Minibinder variants against a halobacterial output domain

The target was a halobacterial output domain-containing protein from Halobacteriales, possibly a single domain of it. Its binding site combined helices and loops, mixing hydrophobic and acidic side chains.

Target sequence: MIDGDETRNDAVDRGSETHQITYDPASSAPPSHVLVVGVADVAQVDPLELEPLHDAVDPATIDEFVGEGGLPDVDGRISFAFAGYDVHVHPCGLFEVTPAD

Starting minibinder, 94 residues: SPRMRRRWRRIRRMLKRAIKLLEKAGTPEALEYAEKLRAIILDLQTSSLSKIEPAMDGFLEEADIFEDAAPKGDIPAIEAIAERVEAIYNKYLN

Predicted starting complex, target first:
Amino acid sequence: MIDGDETRNDAVDRGSETHQITYDPASSAPPSHVLVVGVADVAQVDPLELEPLHDAVDPATIDEFVGEGGLPDVDGRISFAFAGYDVHVHPCGLFEVTPAD
Amino acid sequence: SPRMRRRWRRIRRMLKRAIKLLEKAGTPEALEYAEKLRAIILDLQTSSLSKIEPAMDGFLEEADIFEDAAPKGDIPAIEAIAERVEAIYNKYLN
């Protein structure tokens, strides 16, 4: 693969690796909002240029999962494709965003 | 639902165009409305369509008014649209 023939520090930051976004529980914005803004930042586009999150996943599910700190009986994460990225949502509020291709 | 997605796309298009026109106008008042609309559209894009559905008729009425105001460059009309959009949003979604 030849994705390393450019400036590596910039290429890596622009989406060749997993980007981590952390949701602050004190935030006035819901977890799904923070996720969309974070993905837009990873993609280096205005968040309004992304397709709506509800085309990929039910935002209420994301908000409930993170807002409740997960489920007491579940140690999993929520995973889905969005805006060309593989997204993994952890109940602790960690979002992992990796280019799908 | 395909019908709700079509109605949503029309609402989204209006909001994005309104934001761009208000930002281009560049007055403090226009920029304040653009900022409020940006917060609203991002929240709507992160809401289930079923949650948005009760507000859709109101938003679409504003989209009709916007289609008349936008070609004329009628910034005060677009600001009034933004104010009513905010009121509809607060009534049904916040």
């Amino acid at each position: 693969m030849i994705d390393g023939d450019e400036t590596r520090n910039d290429a890596v930051d622009r989406g060749s690796e997993t980007h981590q976004i952390t949701y602050d529980p004190a935030s006035s914005a819901p977890p799904s909002h923070v996720l969309v803004v974070g993905v837009a930042d990873v993609a280096q586009v205005d968040p309004l240029e992304l397709e709506p999150l509800h085309d990929a996943v039910d935002p209420a599910t994301i908000d409930e999962f993170v807002g409740e700190g997960g489920l007491p009986d579940v140690d999993g994460r929520i995973s889905f494709a969005f805006a060309g990225y593989d997204v993994h949502v952890h109940p602790c509020g960690l979002f992992e965003v990796t280019p799908a291709d | 639902s395909p019908r709700m997605r079509r109605r949503w796309r029309r609402i989204r298009r209006m909001l994005k165009r309104a934001i761009k026109l208000l930002e281009k106008a560049g007055t403090p008042e226009a920029l304040e409305y653009a900022e409020k609309l940006r917060a609203i559209i991002l929240d709507l894009q992160t809401s289930s369509l079923s949650k948005i559905e009760p507000a859709m008729d109101g938003f679409l009425e504003e989209a009709d008014i916007f289609e008349d105001a936008a070609p004329k460059g009628d910034i005060p009309a677009i600001e009034a649209i933004a104010e009513r959009v905010e009121a509809i949003y607060n009534k049904y979604l916040n």

On the target, the site comprised a helical face bearing Ser32, His33, Val36 and Val37, and much of the stretch from Asp46 to Ala60. Every structure here, like every gain, loss or neutral result, was computed rather than measured. Each mutant was built on the running best, initially the starting design.

T46S removed a methyl group from Thr46, which lay in binder helix 2 against target Ser32, His33 and Val36. In this mutant, predicted recognition of the target was about equal to that of the running best. Serine kept those neighbours, with a backbone hydrogen bond to Ser32, so the methyl seemed dispensable. The starting design was retained.

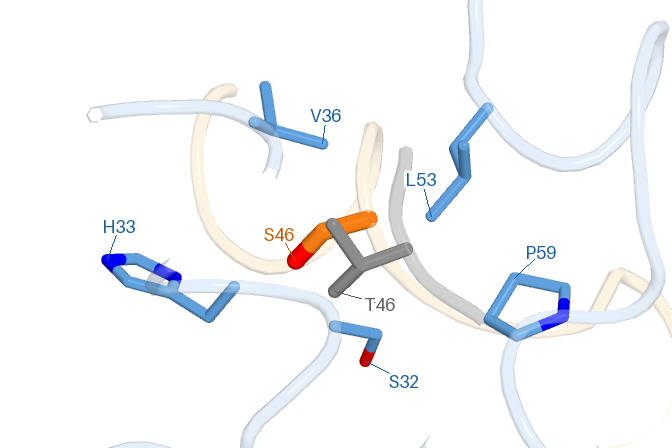
T46S, with the old side chain in gray, the new one in orange, and target Ser32, His33, Val36, Leu53 and Pro59 in blue. In every panel, a dashed line is a polar contact in that particular model; the discussion ignores those that don't recur across predictions.

S48Y replaced Ser48, a binder loop residue hydrogen-bonded to target Asp58. The mutation pushed predicted binding downward. No reliable arrangement of the complex emerged; the ring may have been too bulky for a spot that suited a small hydroxyl.

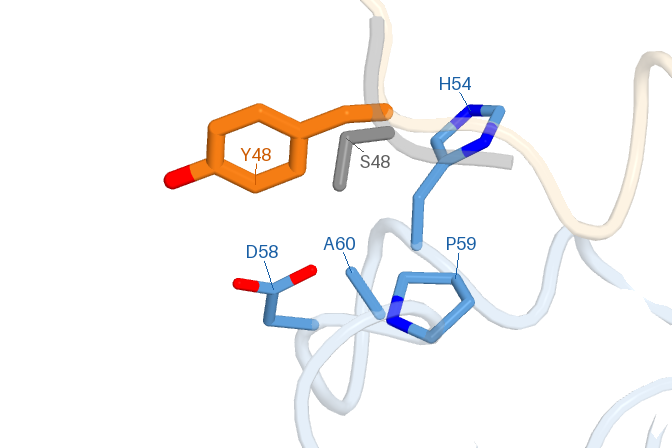
S48Y beside target His54, Asp58, Pro59 and Ala60.

D68A removed a charge from binder helix 3, where Asp68 had no persistent contact with the target. The computed outcome was no real change in binding. Alanine also stayed off the interface, which probably explained the indifference, and it was not kept.

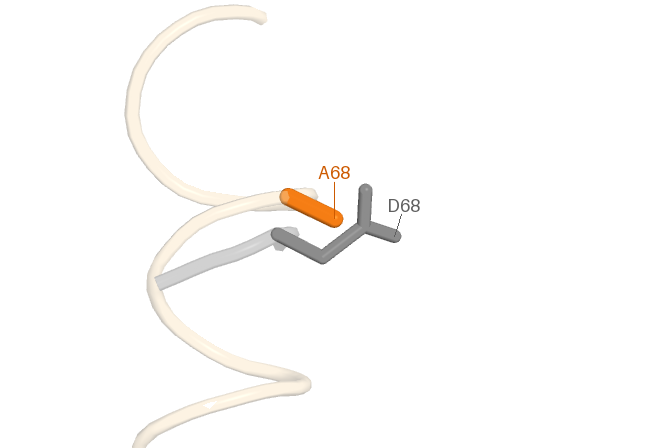
D68A, with no target residue near enough to be drawn.

I41L exchanged isomers in binder helix 2, where Ile41 rested against target Leu48. This mutation was predicted to make the binder bind far better. Leu41 met the same partner, while binder Thr46 gained a backbone hydrogen bond to target Ser32 and binder Ser48 bonded to the backbone of target Ala60. Binder Arg12 lost its bond to the backbone of target Leu48. Leucine branches farther from the backbone and favors helices, so it may have seated helix 2 better, though similar new bonds had brought T46S no benefit. I41L was carried forward.

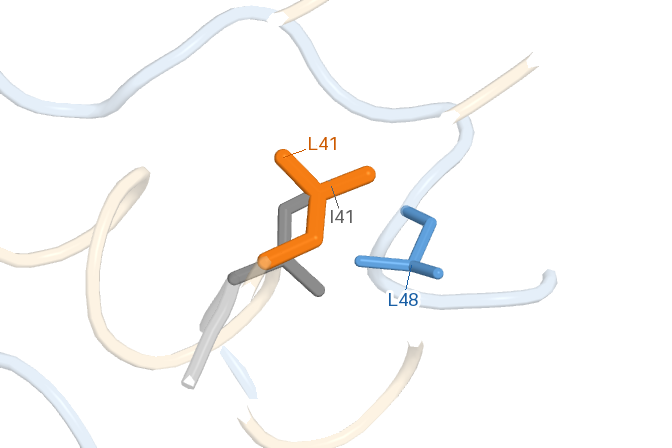
I41L beside target Leu48.

I19E+L49N made two binder positions polar: Ile19 in helix 1 had grazed target Leu48, and Leu49 in helix 3 had leaned on target His54. This mutant was expected to bind far more weakly than the running best. It could not be placed on the target with confidence. Lost hydrophobic contact was a plausible cause, but neither mutation could be singled out.

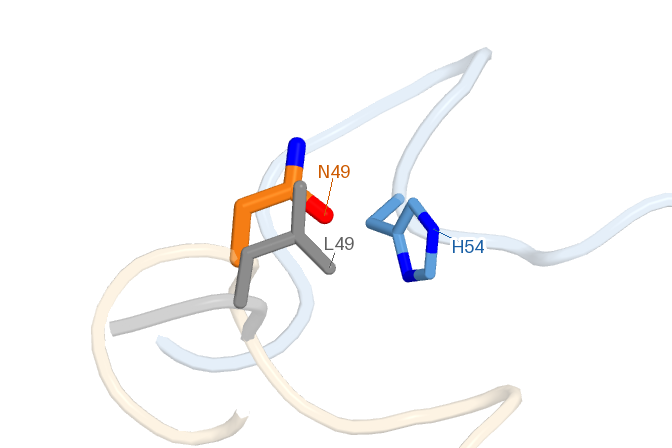
L49N beside target His54.

L42P put proline into binder helix 2, where Leu42 touched target His33 and Leu48. Modelled recognition was far poorer than in the running best, and the binding geometry was uncertain. Proline lacks the backbone hydrogen that a helix needs, and likely distorted this central part of the interface.

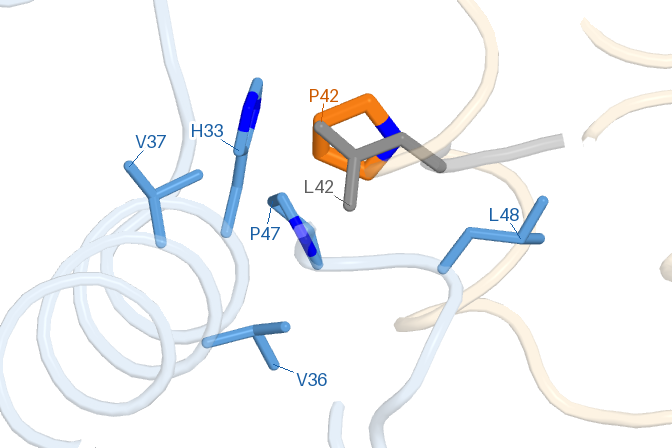
L42P among target His33, Val36, Val37, Pro47 and Leu48.

K16I+S47Q changed Lys16 in binder helix 1, salt-bridged to target Glu49, and Ser47 in the binder loop, which had a backbone hydrogen bond to target His54. Together they pushed predicted binding sharply downward. No dependable complex was obtained. Losing the charge pair, crowding the loop, or both could have been responsible.

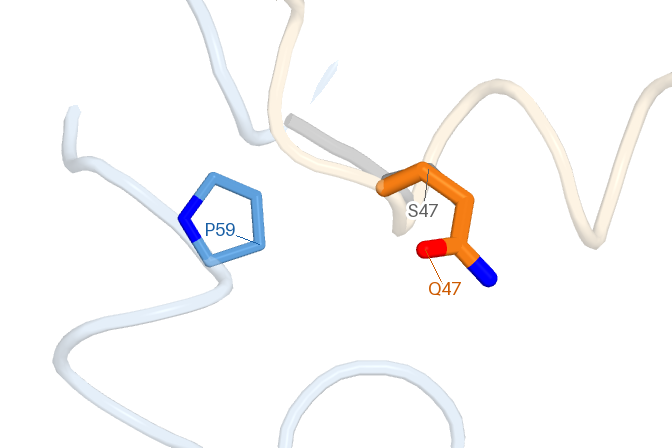
S47Q near target Pro59.

L49M placed a flexible, unbranched side chain where binder Leu49 met target His54. The outcome was no real change in modelled binding. Methionine covered the same histidine, suggesting that either nonpolar chain could serve. The running best kept leucine.

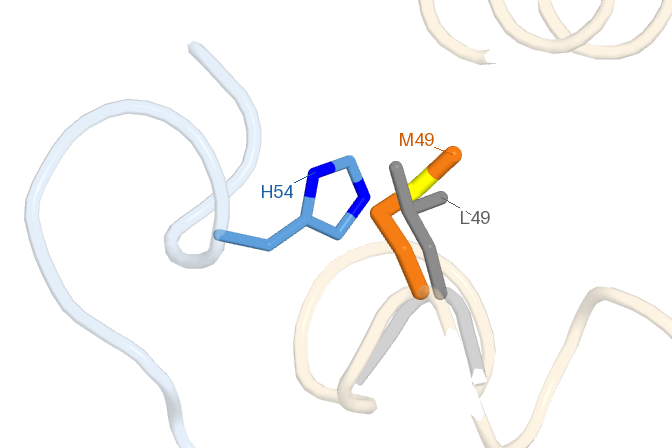
L49M beside target His54.

L41G+L49Y removed the binder's Leu41 side chain from beside target Leu48 and enlarged its Leu49, next to target His54. The pair was predicted to make the binder bind worse. Gly41 scarcely reached Leu48, whereas Tyr49 lay against target His54 and Asp55 and hydrogen-bonded to the latter. Contacts also shifted along binder helices 1 and 2, with Trp8 leaving target His54 and Arg38 leaving target Leu48. The gap left by glycine may have outweighed any help from tyrosine, but their effects were not separated.

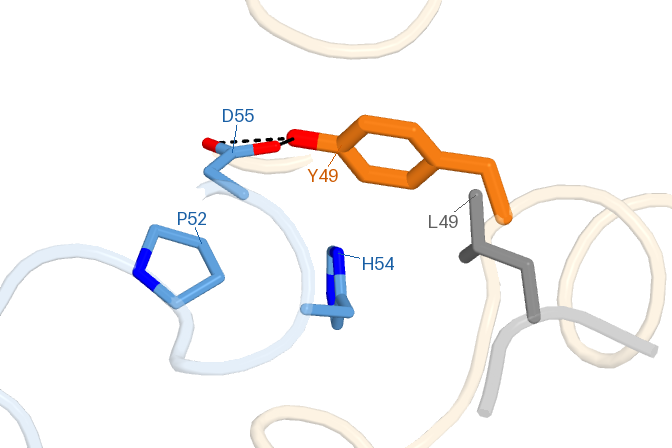
L49Y beside target Pro52, His54 and Asp55.

L41K introduced a charge where binder Leu41 contacted target Leu48. This mutant was expected to bind much more weakly than the running best. Lysine still lay against Leu48 and hydrogen-bonded to its backbone, but binder Thr46 lost its bond to target Ser32. The new bond probably could not repay the cost of partly burying a charge.

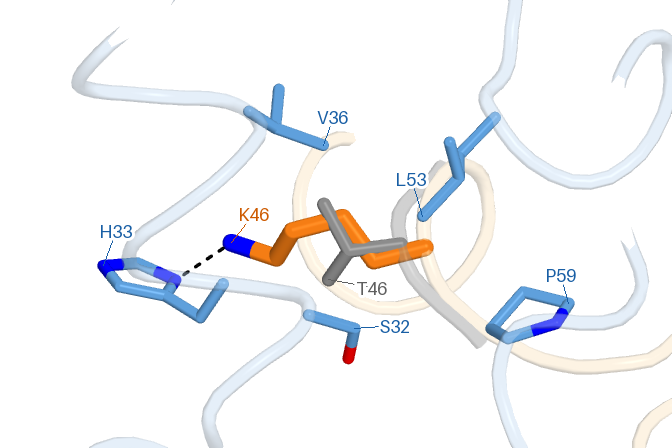
T46K, a separate mutant, among target Ser32, His33, Val36, Leu53 and Pro59.

That separate mutant, T46K, preceded L41K in the series and was built on the same running best. It lengthened binder Thr46, which had a backbone hydrogen bond to target Ser32 and touched target His33 and Val36. Its predicted recognition was far poorer than that of the running best, with no trustworthy placement on the target. Since serine had been tolerated, the space likely accepted small side chains but not a long, charged one. Neither lysine mutation was kept.

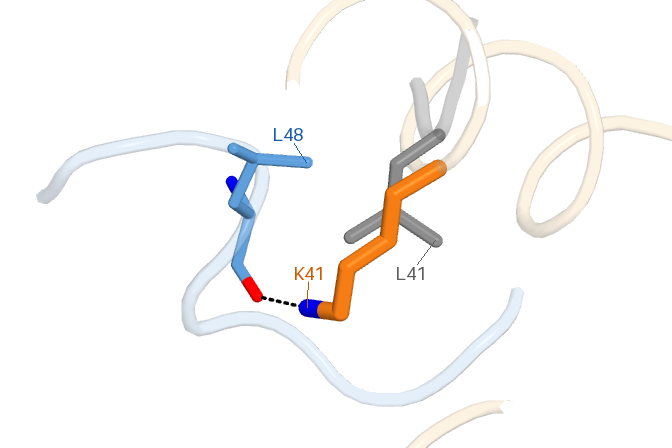
L41K beside target Leu48.

R38M neutralized Arg38 in binder helix 2, which formed a salt bridge with target Asp46 and lay along target Leu48. It pushed computed binding steeply downward. Methionine preserved the Leu48 contact but not the salt bridge, pointing to the charge pair as the important part of arginine's role.

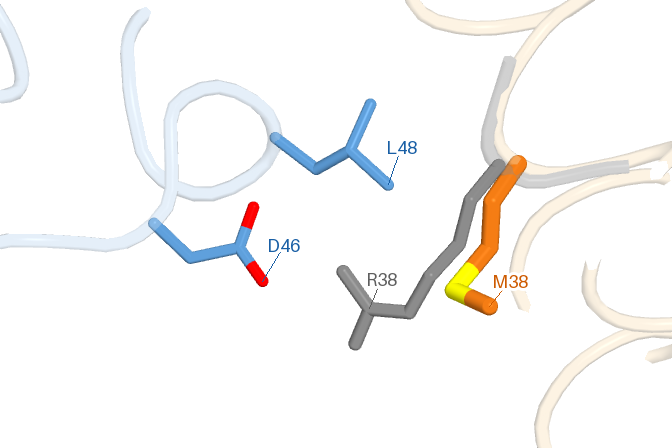
R38M beside target Asp46 and Leu48.

R12G+R38I replaced two binder arginines. Arg12 in helix 1 had bonded to the backbone of target Leu50 and touched target Pro52, while Arg38 had engaged target Asp46 and Leu48. The outcome was a predicted loss of binding. Gly12 made no lasting contact, Ile38 kept only Leu48, and binder Thr46 lost its bond to target Ser32. Missing polar interactions were the likely cause, though the contacts did not explain why the loss was smaller than with R38M.

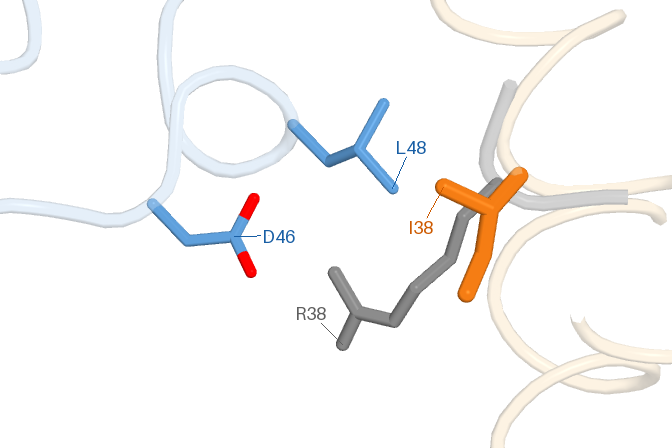
R38I beside target Asp46 and Leu48.

L49Q put an amide where binder Leu49 covered target His54. It was predicted to make the binder bind worse. Glutamine still touched His54 and added a hydrogen bond to it. Binder Arg12 traded its contact with target Pro52 for a bond to the backbone of target Leu48, and binder Thr46 lost its bond to target Ser32. Alongside L49M, this suggested that nonpolar contact mattered more here than an extra hydrogen bond.

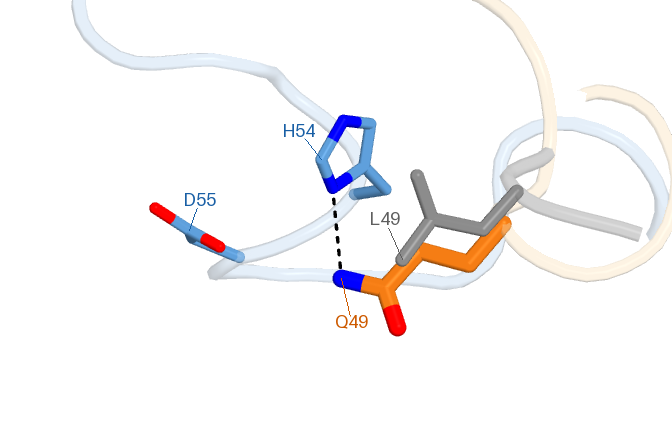
L49Q beside target His54 and Asp55.

S48F replaced binder Ser48, which by then hydrogen-bonded to both target Asp58 and the backbone of target Ala60. This mutant was expected to bind far more weakly than the running best. Phenylalanine made neither bond and only brushed target His54, Asp58 and Pro59. As with tyrosine, a large ring seemed a poor substitute for a compact hydrogen-bonding residue.

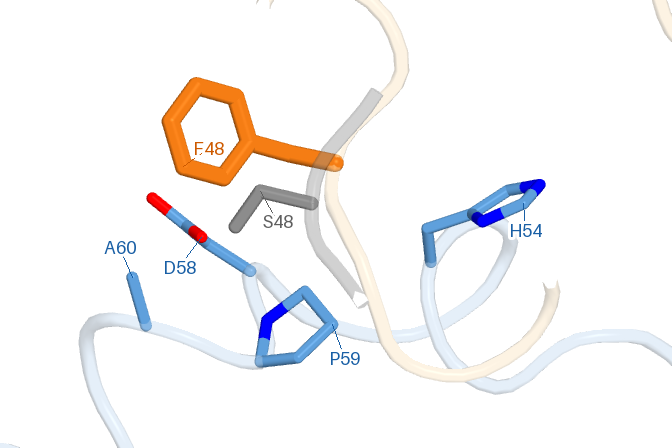
S48F beside target His54, Asp58, Pro59 and Ala60.

Q45M+T46S altered neighbours in binder helix 2. Gln45 had touched target Pro52 and bonded backbone to backbone with target Leu53, while Thr46 had met target Ser32, His33 and Val36. In this mutant, predicted recognition improved over the running best. Those contacts persisted, Met45 also reached target Leu48, and binder Leu42 gained target Val37. Added hydrophobic contact from methionine was a plausible reason, since T46S had been neutral in the starting design, but Q45M was never tested alone. Both mutations were carried forward.

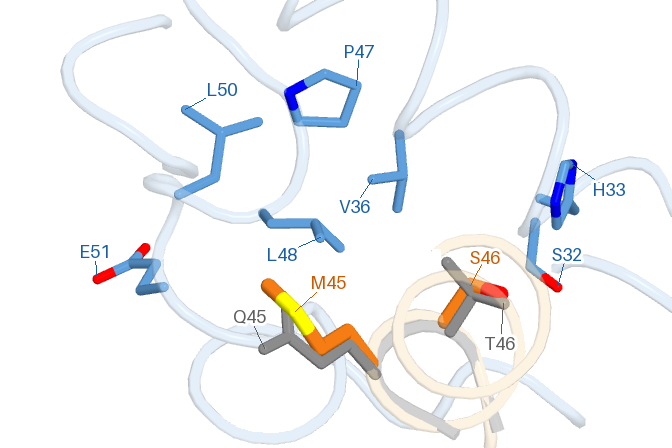
Q45M+T46S among target Ser32, His33, Val36, Pro47, Leu48, Leu50 and Glu51.

W8F shrank the aromatic ring of Trp8, which sat in binder helix 1 against target Pro52 and His54. The mutation pushed predicted binding upward. Phenylalanine kept both partners, and binder Arg12 regained its hydrogen bond to the backbone of target Leu48. The smaller ring may have let helix 1 settle more comfortably. W8F joined the running best.

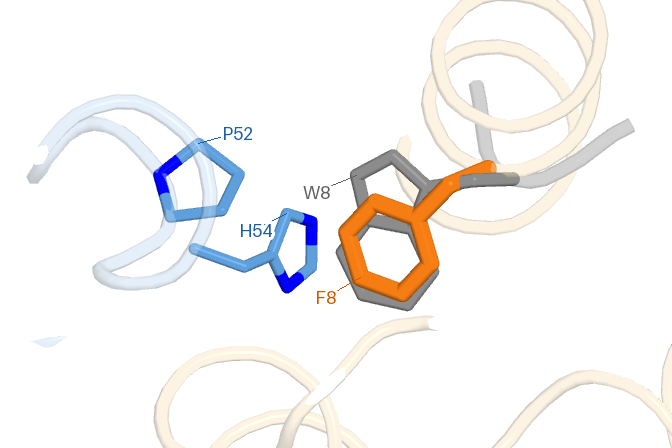
W8F beside target Pro52 and His54.

The best design overall was W8F+I41L+Q45M+T46S, which had a confidently modelled interface and was predicted to bind far better than the start.

Final sequence: SPRMRRRFRRIRRMLKRAIKLLEKAGTPEALEYAEKLRAILLDLMSSSLSKIEPAMDGFLEEADIFEDAAPKGDIPAIEAIAERVEAIYNKYLN

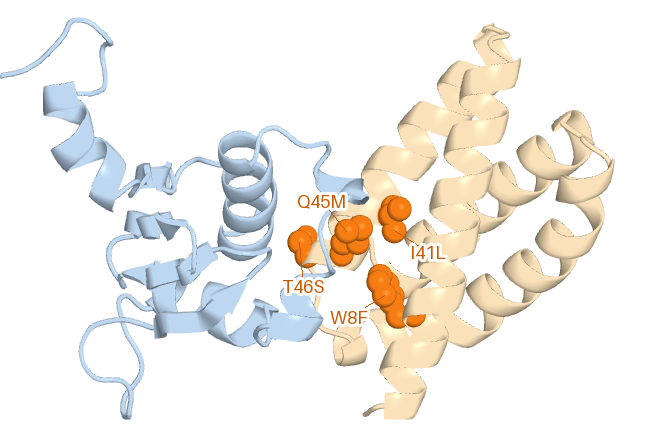
The whole final complex, with the target in pale blue, the binder in pale orange and the side chains changed from the start as orange spheres.

The predictions favored a hydrophobic centre on binder helix 2: leucine at 41 against target Leu48, leucine at 42 against target His33 and Val37, and methionine at 45 spanning target Leu48 and Pro52. They also favored a small serine or threonine at binder position 46, with phenylalanine at 8 and leucine or methionine at 49 flanking target His54.

Around that centre, they favored binder Arg38 paired with target Asp46, and binder Ser48 bonded to target Asp58 and Ala60. The best design also had binder Arg5 and Lys16 paired with target Asp55 and Glu49 respectively, and binder Arg12 on the target backbone, although none of these was tested alone. On the binder, the predictions argued against lysine at 41 or 46, proline at 42, aromatic rings at 48, glutamine at 49 and loss of the charge at 38.